The surface this binder covered lay mostly along the helices of an acyl carrier protein from Micromonospora, with some loop residues alongside. It was an acidic face, where aspartates and glutamates were interspersed with leucine, alanine, valine and serine.

Here was the target: MRAEVRAFVVEQLADMNYDVEGLDDDTTLGPSGVDLESLALADLSVRVEDRYGLTFADDESEKLALMTVGEFTTMVADRVAEATSDNA

And here was the starting design, a minibinder of 89 residues: PSREEELRLRLEEYKRELAGERERLGPEEPGVRAHEQLVRVVEWAFGMPVRRRLAYLEDVRAHLPGRPEAPQKMIRLIEEVIEDAEAAL

Co-folded model of the target and the binder:
């Protein structure tokens, strides 16, 4: 699941015309790394939510901007696992 | 109701419109995608304190010319939220 999510995230960044060459799990999504601007971060978030049926909370936008690729991937994978097990 | 509350209600109206567009046209339609991005941006902005909200939306506004599919109504809403945030500071 995590590897699948990571591959999807990288694919989306490339589709959004970001440079994914040399990208690793320690690369931040924000200005010091991938450098997603506010619209691009929202775009990535919508793509992930749509792909996995998730919803990010209103107060998460700044947290997302501070995450690394690895942290974002892990969070998404954890929420996907929670969503599939939450029908009890 | 405050100006912020009126703008939040307008956002909710646009979210309902988006849901219908998404069902009819699909999430991949460029106009639907652009609409959804901007709805998410405004939602996130309203979750921020006013000073950060202003800075966030100013960055969004600066990138809007690169997004030709962006609905004019959402662009107007963003500008109004910026103006309201400026007035509050």
């Amino acid at each position: 699941m995590r590897a699948e999510v990571r591959a999807f995230v990288v694919e989306q960044l490339a589709d959004m015309n970001y440079d994914v060459e040399g990208l690793d799990d320690d690369t931040t999504l924000g200005p010091s790394g991938v450098d997603l601007e506010s619209l691009a971060l929202a775009d990535l978030s919508v793509r992930v939510e749509d792909r996995y049926g998730l919803t990010f909370a209103d107060d998460e936008s700044e947290k997302l901007a501070l995450m690394t690729v690895g942290e974002f991937t892990t969070m998404v994978a954890d929420r996907v696992a929670e969503a599939t097990s939450d029908n009890a | 109701p405050s100006r912020e509350e009126e703008l939040r209600l307008r956002l909710e109206e646009y979210k309902r419109e988006l849901a219908g567009e998404r069902e009819r046209l699909g999430p991949e339609e460029p106009g639907v995608r652009a609409h959804e991005q901007l709805v998410r941006v405004v939602e996130w902005a309203f979750g921020m304190p006013v000073r950060r909200r202003l800075a966030y939306l100013e960055d969004v506004r600066a990138h809007l010319p690169g997004r030709p599919e962006a609905p004019q109504k959402m662009i107007r809403l963003i500008e109004e939220v910026i103006e309201d945030a400026e007035a509050a500071l």

The structures were all computed, so take every effect on binding as a prediction rather than a measurement. Each mutant was built on the current lead and ranked against it.

Let's talk about R40K/W44M/G47A, all in the binder's second helix. It was predicted to hurt binding. Originally, binder Arg40 lay against target Ala42 and Val46 and formed a salt bridge with Glu49, while binder Trp44 spread across target Leu41, Ala42, Ser45, Asp58, Ser61 and Leu64. Binder Gly47 only grazed target Asp58. The mutant could not be placed reliably on the target, and no single mutation could be blamed.

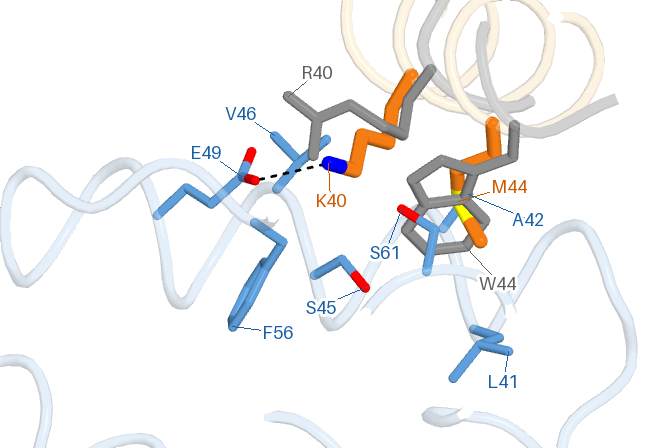
W44M and R40K are shown with old side chains in gray, new ones in orange, and target residues, including Leu41, Ala42, Val46 and Glu49, in blue. In every panel, a dashed line is a polar contact in that particular model; the text goes by what most predictions agree on, which may be fewer bonds.

L64P was worth a look, because it impaired predicted binding. Leu64, in the binder's third helix, had only brushed target Leu39, yet the mutant had no dependable binding position. Proline lacks the backbone hydrogen that a helix relies on, so the damage was probably to the helix itself.

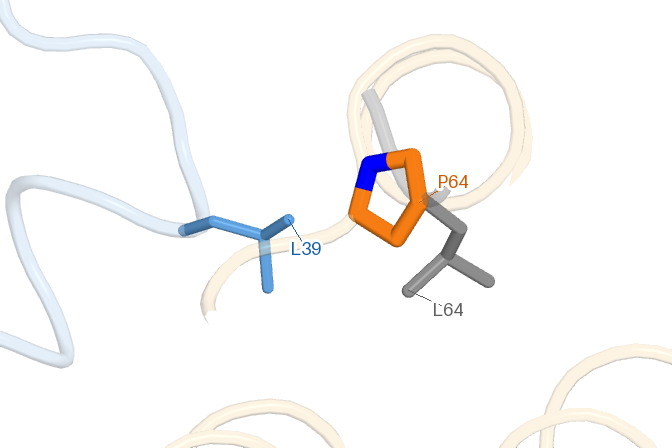
L64P is overlaid on the earlier design's pose, beside target Leu39.

Modeled engagement of the target by the Q37V mutant intensified greatly. Gln37, in the binder's second helix, had rested against target Asp43 and hydrogen-bonded to it. Valine gave up that bond, kept the contact, and also met target Ala42 and Val46. A compact nonpolar side chain apparently suited those nonpolar neighbors better than an amide did. This mutant became the current lead.

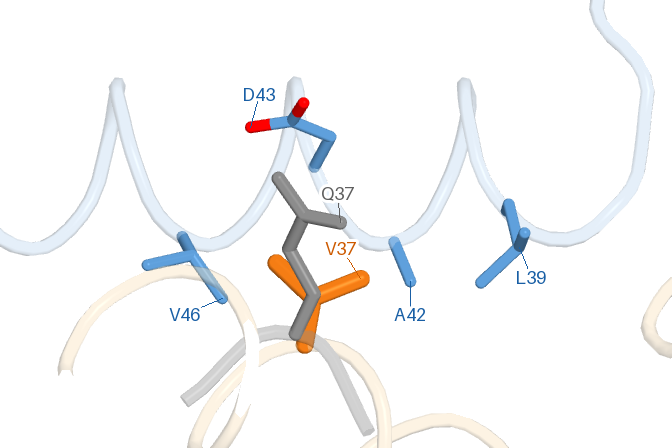
Q37V is shown with target Leu39, Ala42, Asp43 and Val46.

In the R22E/R33Y/Y56W mutant, with a mutation in each of the first three helices, the predicted interaction was weakened. Binder Arg22 and Arg33 had both formed salt bridges with target Asp50, and both bridges disappeared. Glu22 found no lasting partner, although Tyr33 hydrogen-bonded to target Asp43 and still touched Val46. Binder Trp56 added a backbone hydrogen bond to target Ser38 and reached Leu41. Those gains may not have repaid the lost charge pairing.

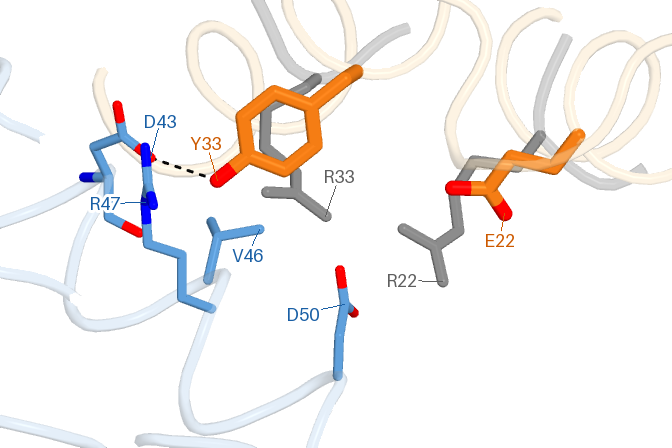
R33Y and R22E are shown with target Asp43, Val46, Arg47 and Asp50.

The M48L mutant showed essentially unchanged predicted binding. In a binder loop, Met48 had skimmed target Ser61 and Glu62. Leucine settled more fully against Glu62, but binder Val60 lost touch with target Leu39. The two small changes may have canceled, and the mutation was set aside.

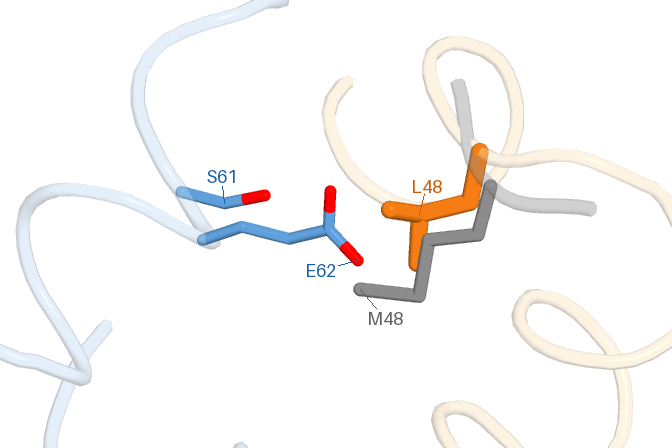
M48L appears beside target Ser61 and Glu62.

Let's talk about G47A on its own. It was predicted to help binding. Gly47, in the binder's second helix, had no consistent target contact in the current lead, whereas alanine's methyl group rested on target Asp58. Alanine also favors a helix more than glycine does, so both packing and helix stability may have contributed. G47A joined Q37V in the current lead.

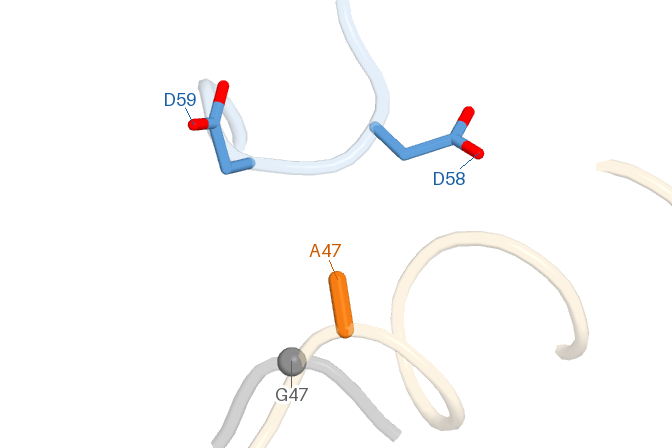
G47A appears beside target Asp58 and Asp59.

V60Y was worth a look, because it impaired modeled binding. From the binder's third helix, tyrosine touched target Leu39 just as valine had, but binder Val41 and Leu64 both lost their contacts with that leucine. The larger ring seemed to crowd out its neighbors without finding a new partner.

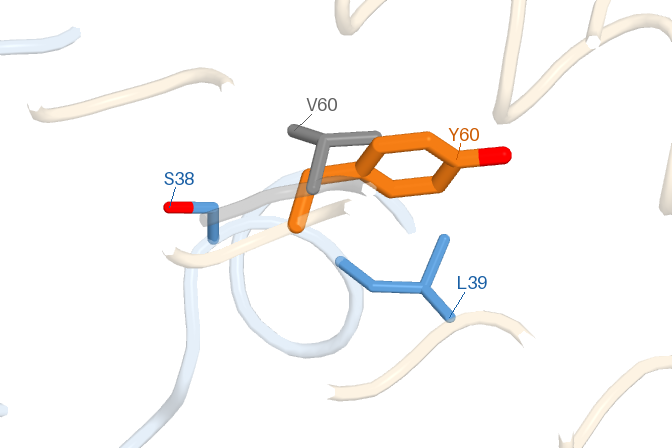
V60Y is shown with target Ser38 and Leu39.

Predicted engagement of the target by the W44M mutant waned. Of the broad target patch beneath the tryptophan, from Leu41 across to Leu64, methionine retained only Ser61. Binder Arg40 also came off target Ala42, and binder Val41 and Leu64 came off target Leu39. Being hydrophobic was evidently not enough here, and the breadth of the indole ring probably mattered.

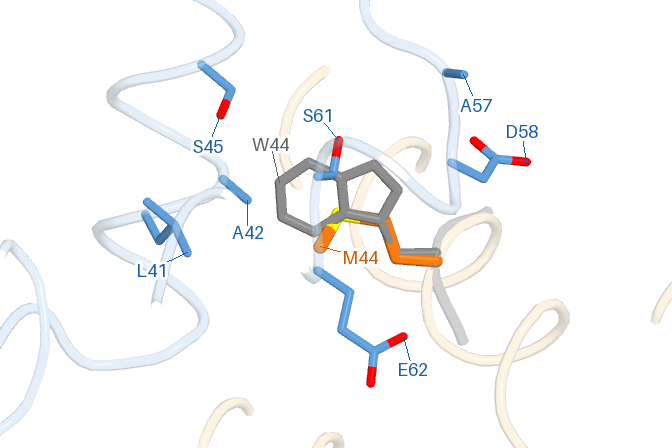
W44M is shown among target residues including Leu41, Ala42, Ser45, Asp58 and Ser61.

In the R33D/E36W/R67H mutant, the computed interaction was weakened. In the binder's second helix, Asp33 replaced a salt bridge to target Asp50 with a meeting of like charges, and Trp36 scarcely reached target Val46, where glutamate had rested. In a binder loop, His67 kept contact with target Leu39 but lost arginine's salt bridge to Asp43. Binder Arg40 did gain a bridge to target Asp58, but removing positive charge opposite an acidic face plausibly cost more.

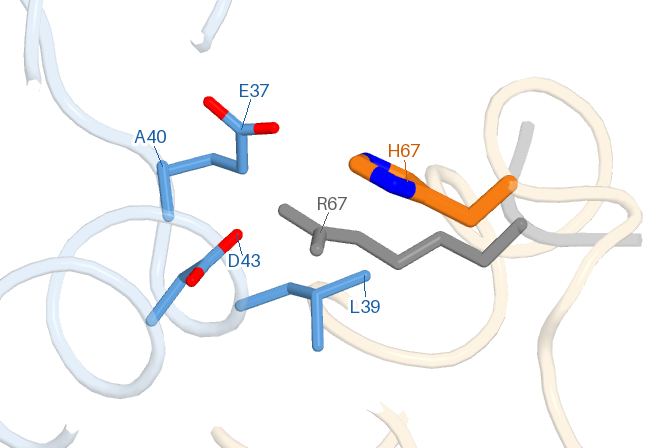
R67H is shown with target Glu37, Leu39, Ala40 and Asp43.

The W44R/A47S/H63K mutant showed far poorer predicted binding. Binder Arg44 still reached target Asp58 and Ser61 but abandoned Leu41, Ala42, Ser45 and Leu64. Binder Ser47 made only glancing contact with target Asp58. In the third helix, Lys63 kept histidine's contact with target Glu37 and added Leu39. Losing the tryptophan's nonpolar packing was the likeliest cause, though the mutations were not separated.

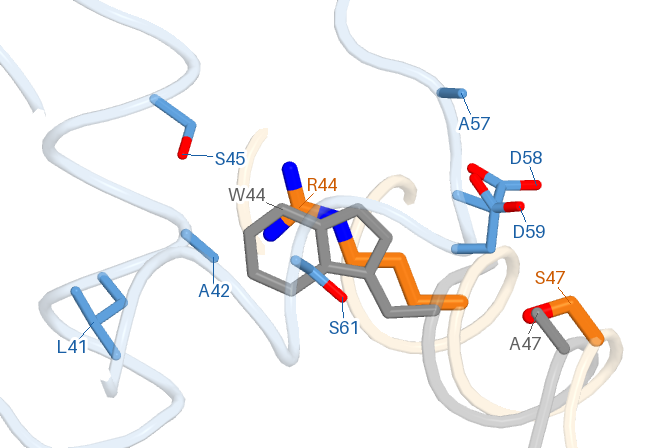
W44R and A47S appear with target residues including Leu41, Ala42, Asp58 and Ser61.

Let's talk about W44N. It was predicted to hurt binding severely. With this mutation alone, the binder had no trustworthy placement, so there were no new contacts to read. A small polar amide presumably could not cover the target leucines and alanine that the tryptophan had shielded from water.

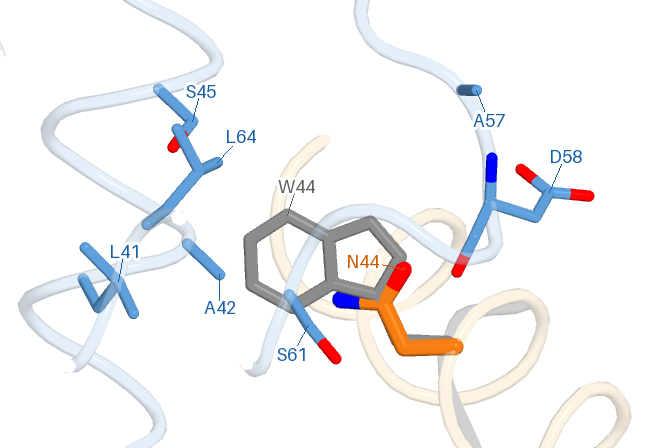
W44N is overlaid on the earlier design's pose, with target residues including Leu41, Ala42, Ser61 and Leu64.

R10K was worth a look, because it hardly moved predicted binding. At this position in the binder's first helix, neither arginine nor lysine held on to the target. Contacts shifted a little elsewhere, but a swap that preserved charge away from the interface seemed to matter little, and it was not kept.

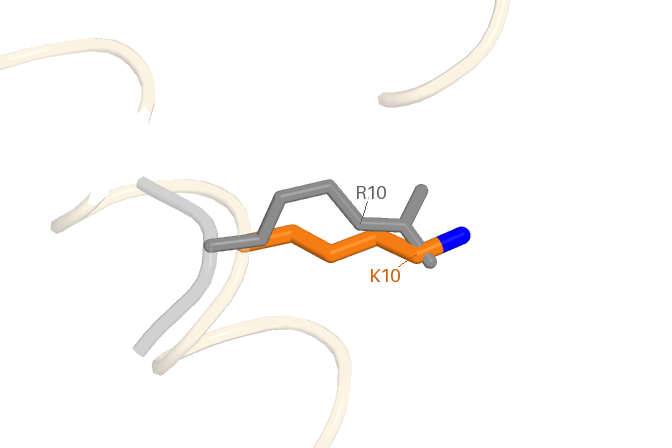
R10K is shown with no target residue near enough to draw.

Modeled engagement of the target by the E36H/E43R/M48L mutant intensified. In the binder's second helix, Glu36 had sat near target Asp50 and Glu43 near target Asp58, acid facing acid. His36 removed the first repulsion while staying on target Val46, and Arg43 turned the second into a salt bridge. Binder Leu48 leaned on target Glu62. Binder Arg40 and Trp44 also gained hydrogen bonds to the target backbone, at Phe56 and Ala57 respectively, although some packing around target Leu39 was lost.

Since M48L alone had been neutral in an earlier lead, better charge matching was the likely explanation, but neither helix mutation was tested separately. All three mutations entered the current lead.

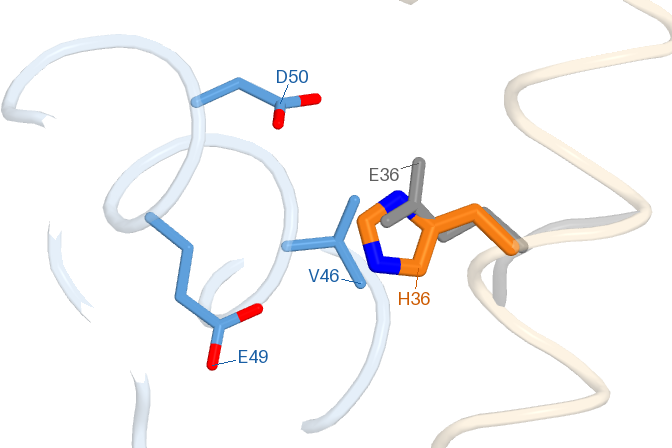
E36H is shown with target Val46, Glu49 and Asp50.

In the R33P mutant, the predicted interaction was greatly weakened. Binder Arg33 had lain against target Val46 and paired with Asp50, despite the nearby positive charge of target Arg47. The mutant yielded no convincing bound arrangement. Proline could not form that salt bridge, and it probably distorted the second helix, which carried much of the interface.

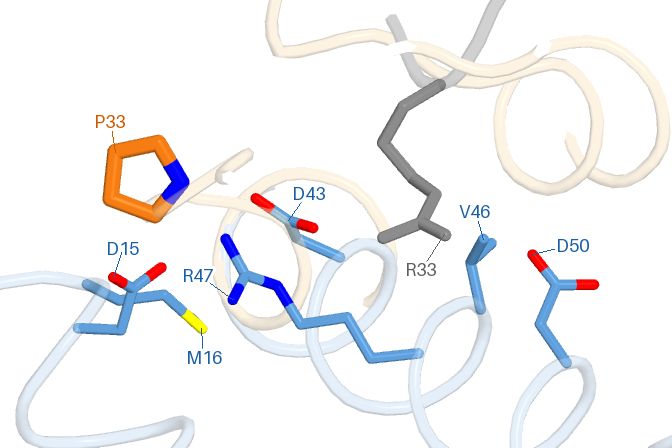
R33P is overlaid on the earlier design's pose, with target residues including Asp43, Val46, Arg47 and Asp50.

The W44E/R52Y/H63K mutant showed much poorer computed binding. Binder Glu44 touched and hydrogen-bonded to target Ser61 but lost the rest of the tryptophan's footprint. In the third helix, Tyr52 gave up arginine's salt bridge with target Glu62, and Lys63 kept target Glu37 while losing Leu39. Reduced packing and a less favorable charge probably acted together.

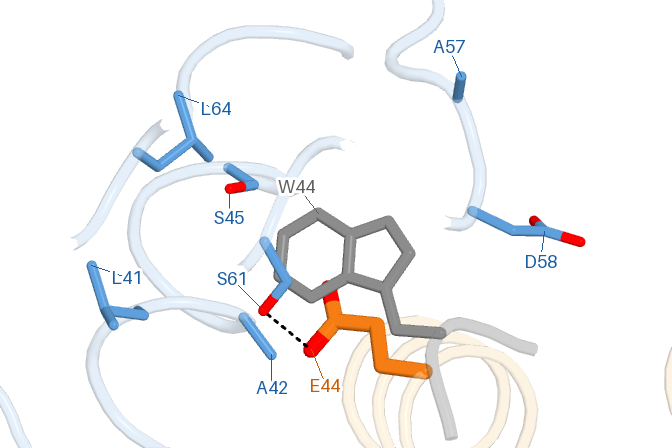
W44E appears among target residues including Leu41, Ala57, Asp58 and Ser61.

Let's talk about H36R/W44R/H63K. It was predicted to hurt binding badly. Binder Arg36 made new salt bridges with target Glu49 and Asp50, and binder Arg44 made one with target Glu62. But Arg44 had left the tryptophan's patch entirely, binder Ala47 came off target Asp58, and binder Lys63 again lost target Leu39. Extra charge pairs apparently could not stand in for the missing packing, even on so acidic a surface.

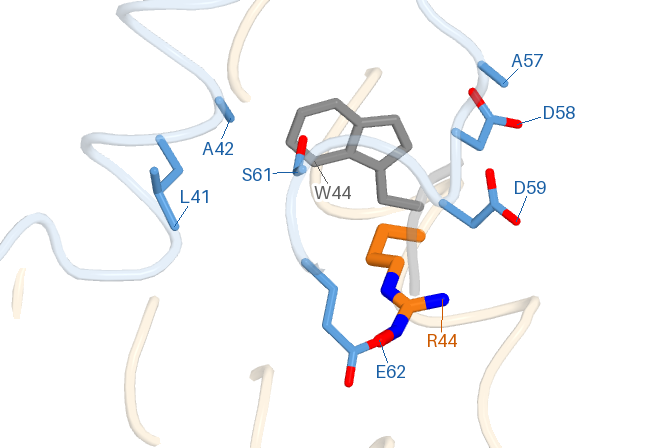
W44R is shown with target residues including Leu41, Asp58, Asp59 and Glu62.

R43Y/W44S/V60F was worth a look, because it sharply impaired predicted binding. Binder Tyr43 stayed against target Asp58 without the salt bridge, and binder Phe60 touched target Leu39 where valine had touched Ser38. Binder Ser44 hydrogen-bonded to target Ser61 and the backbone of Asp58, but supplied none of the tryptophan's packing. That loss was again the likeliest cause, though the other mutations may have shared in it.

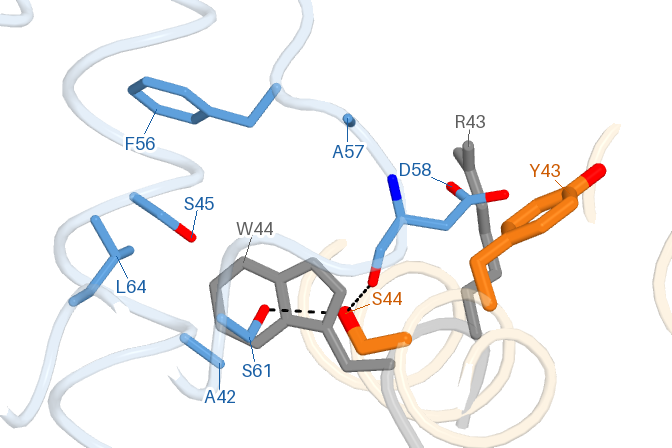
W44S and R43Y appear with target residues including Ala42, Ser45, Asp58 and Ser61.

The best design overall therefore carried E36H/Q37V/E43R/G47A/M48L, and its predicted binding was far better than that of the start.

Here was its sequence: PSREEELRLRLEEYKRELAGERERLGPEEPGVRAHHVLVRVVRWAFALPVRRRLAYLEDVRAHLPGRPEAPQKMIRLIEEVIEDAEAAL

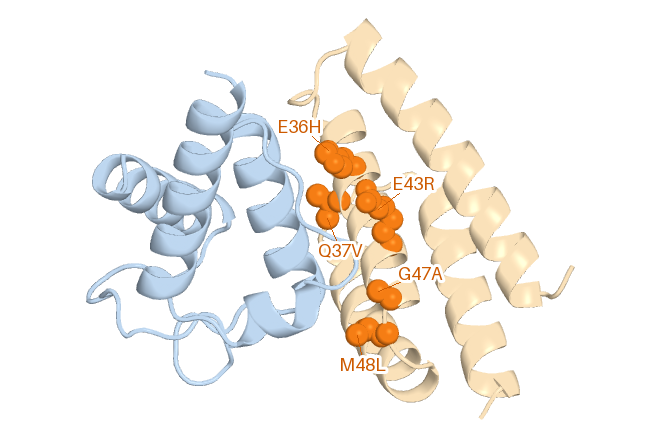
The whole final complex is shown with the target in pale blue, the binder in pale orange, and side chains that differ from the start as orange spheres.

So what did this target want? The predictions favored a binder whose second helix set tryptophan at position 44 against target Leu41, Ala42, Ser45, Asp58, Ser61 and Leu64; every mutant that replaced it fared worse. They also favored compact nonpolar residues along that helix, with valine at 37 against target Ala42 and Val46, and alanine at 47 against target Asp58.

Around that center, the favored design answered acids with arginines: binder positions 22 and 33 paired with target Asp50, 40 with Glu49, 43 with Asp58, 52 with Glu62, and 67 with Asp43, though most were changed only in combination. The predictions argued against acids facing acids at binder positions 33, 36 and 43, a bulky ring at 60, proline in the contacting helices, and, most consistently, trading the tryptophan's broad packing for polar contacts.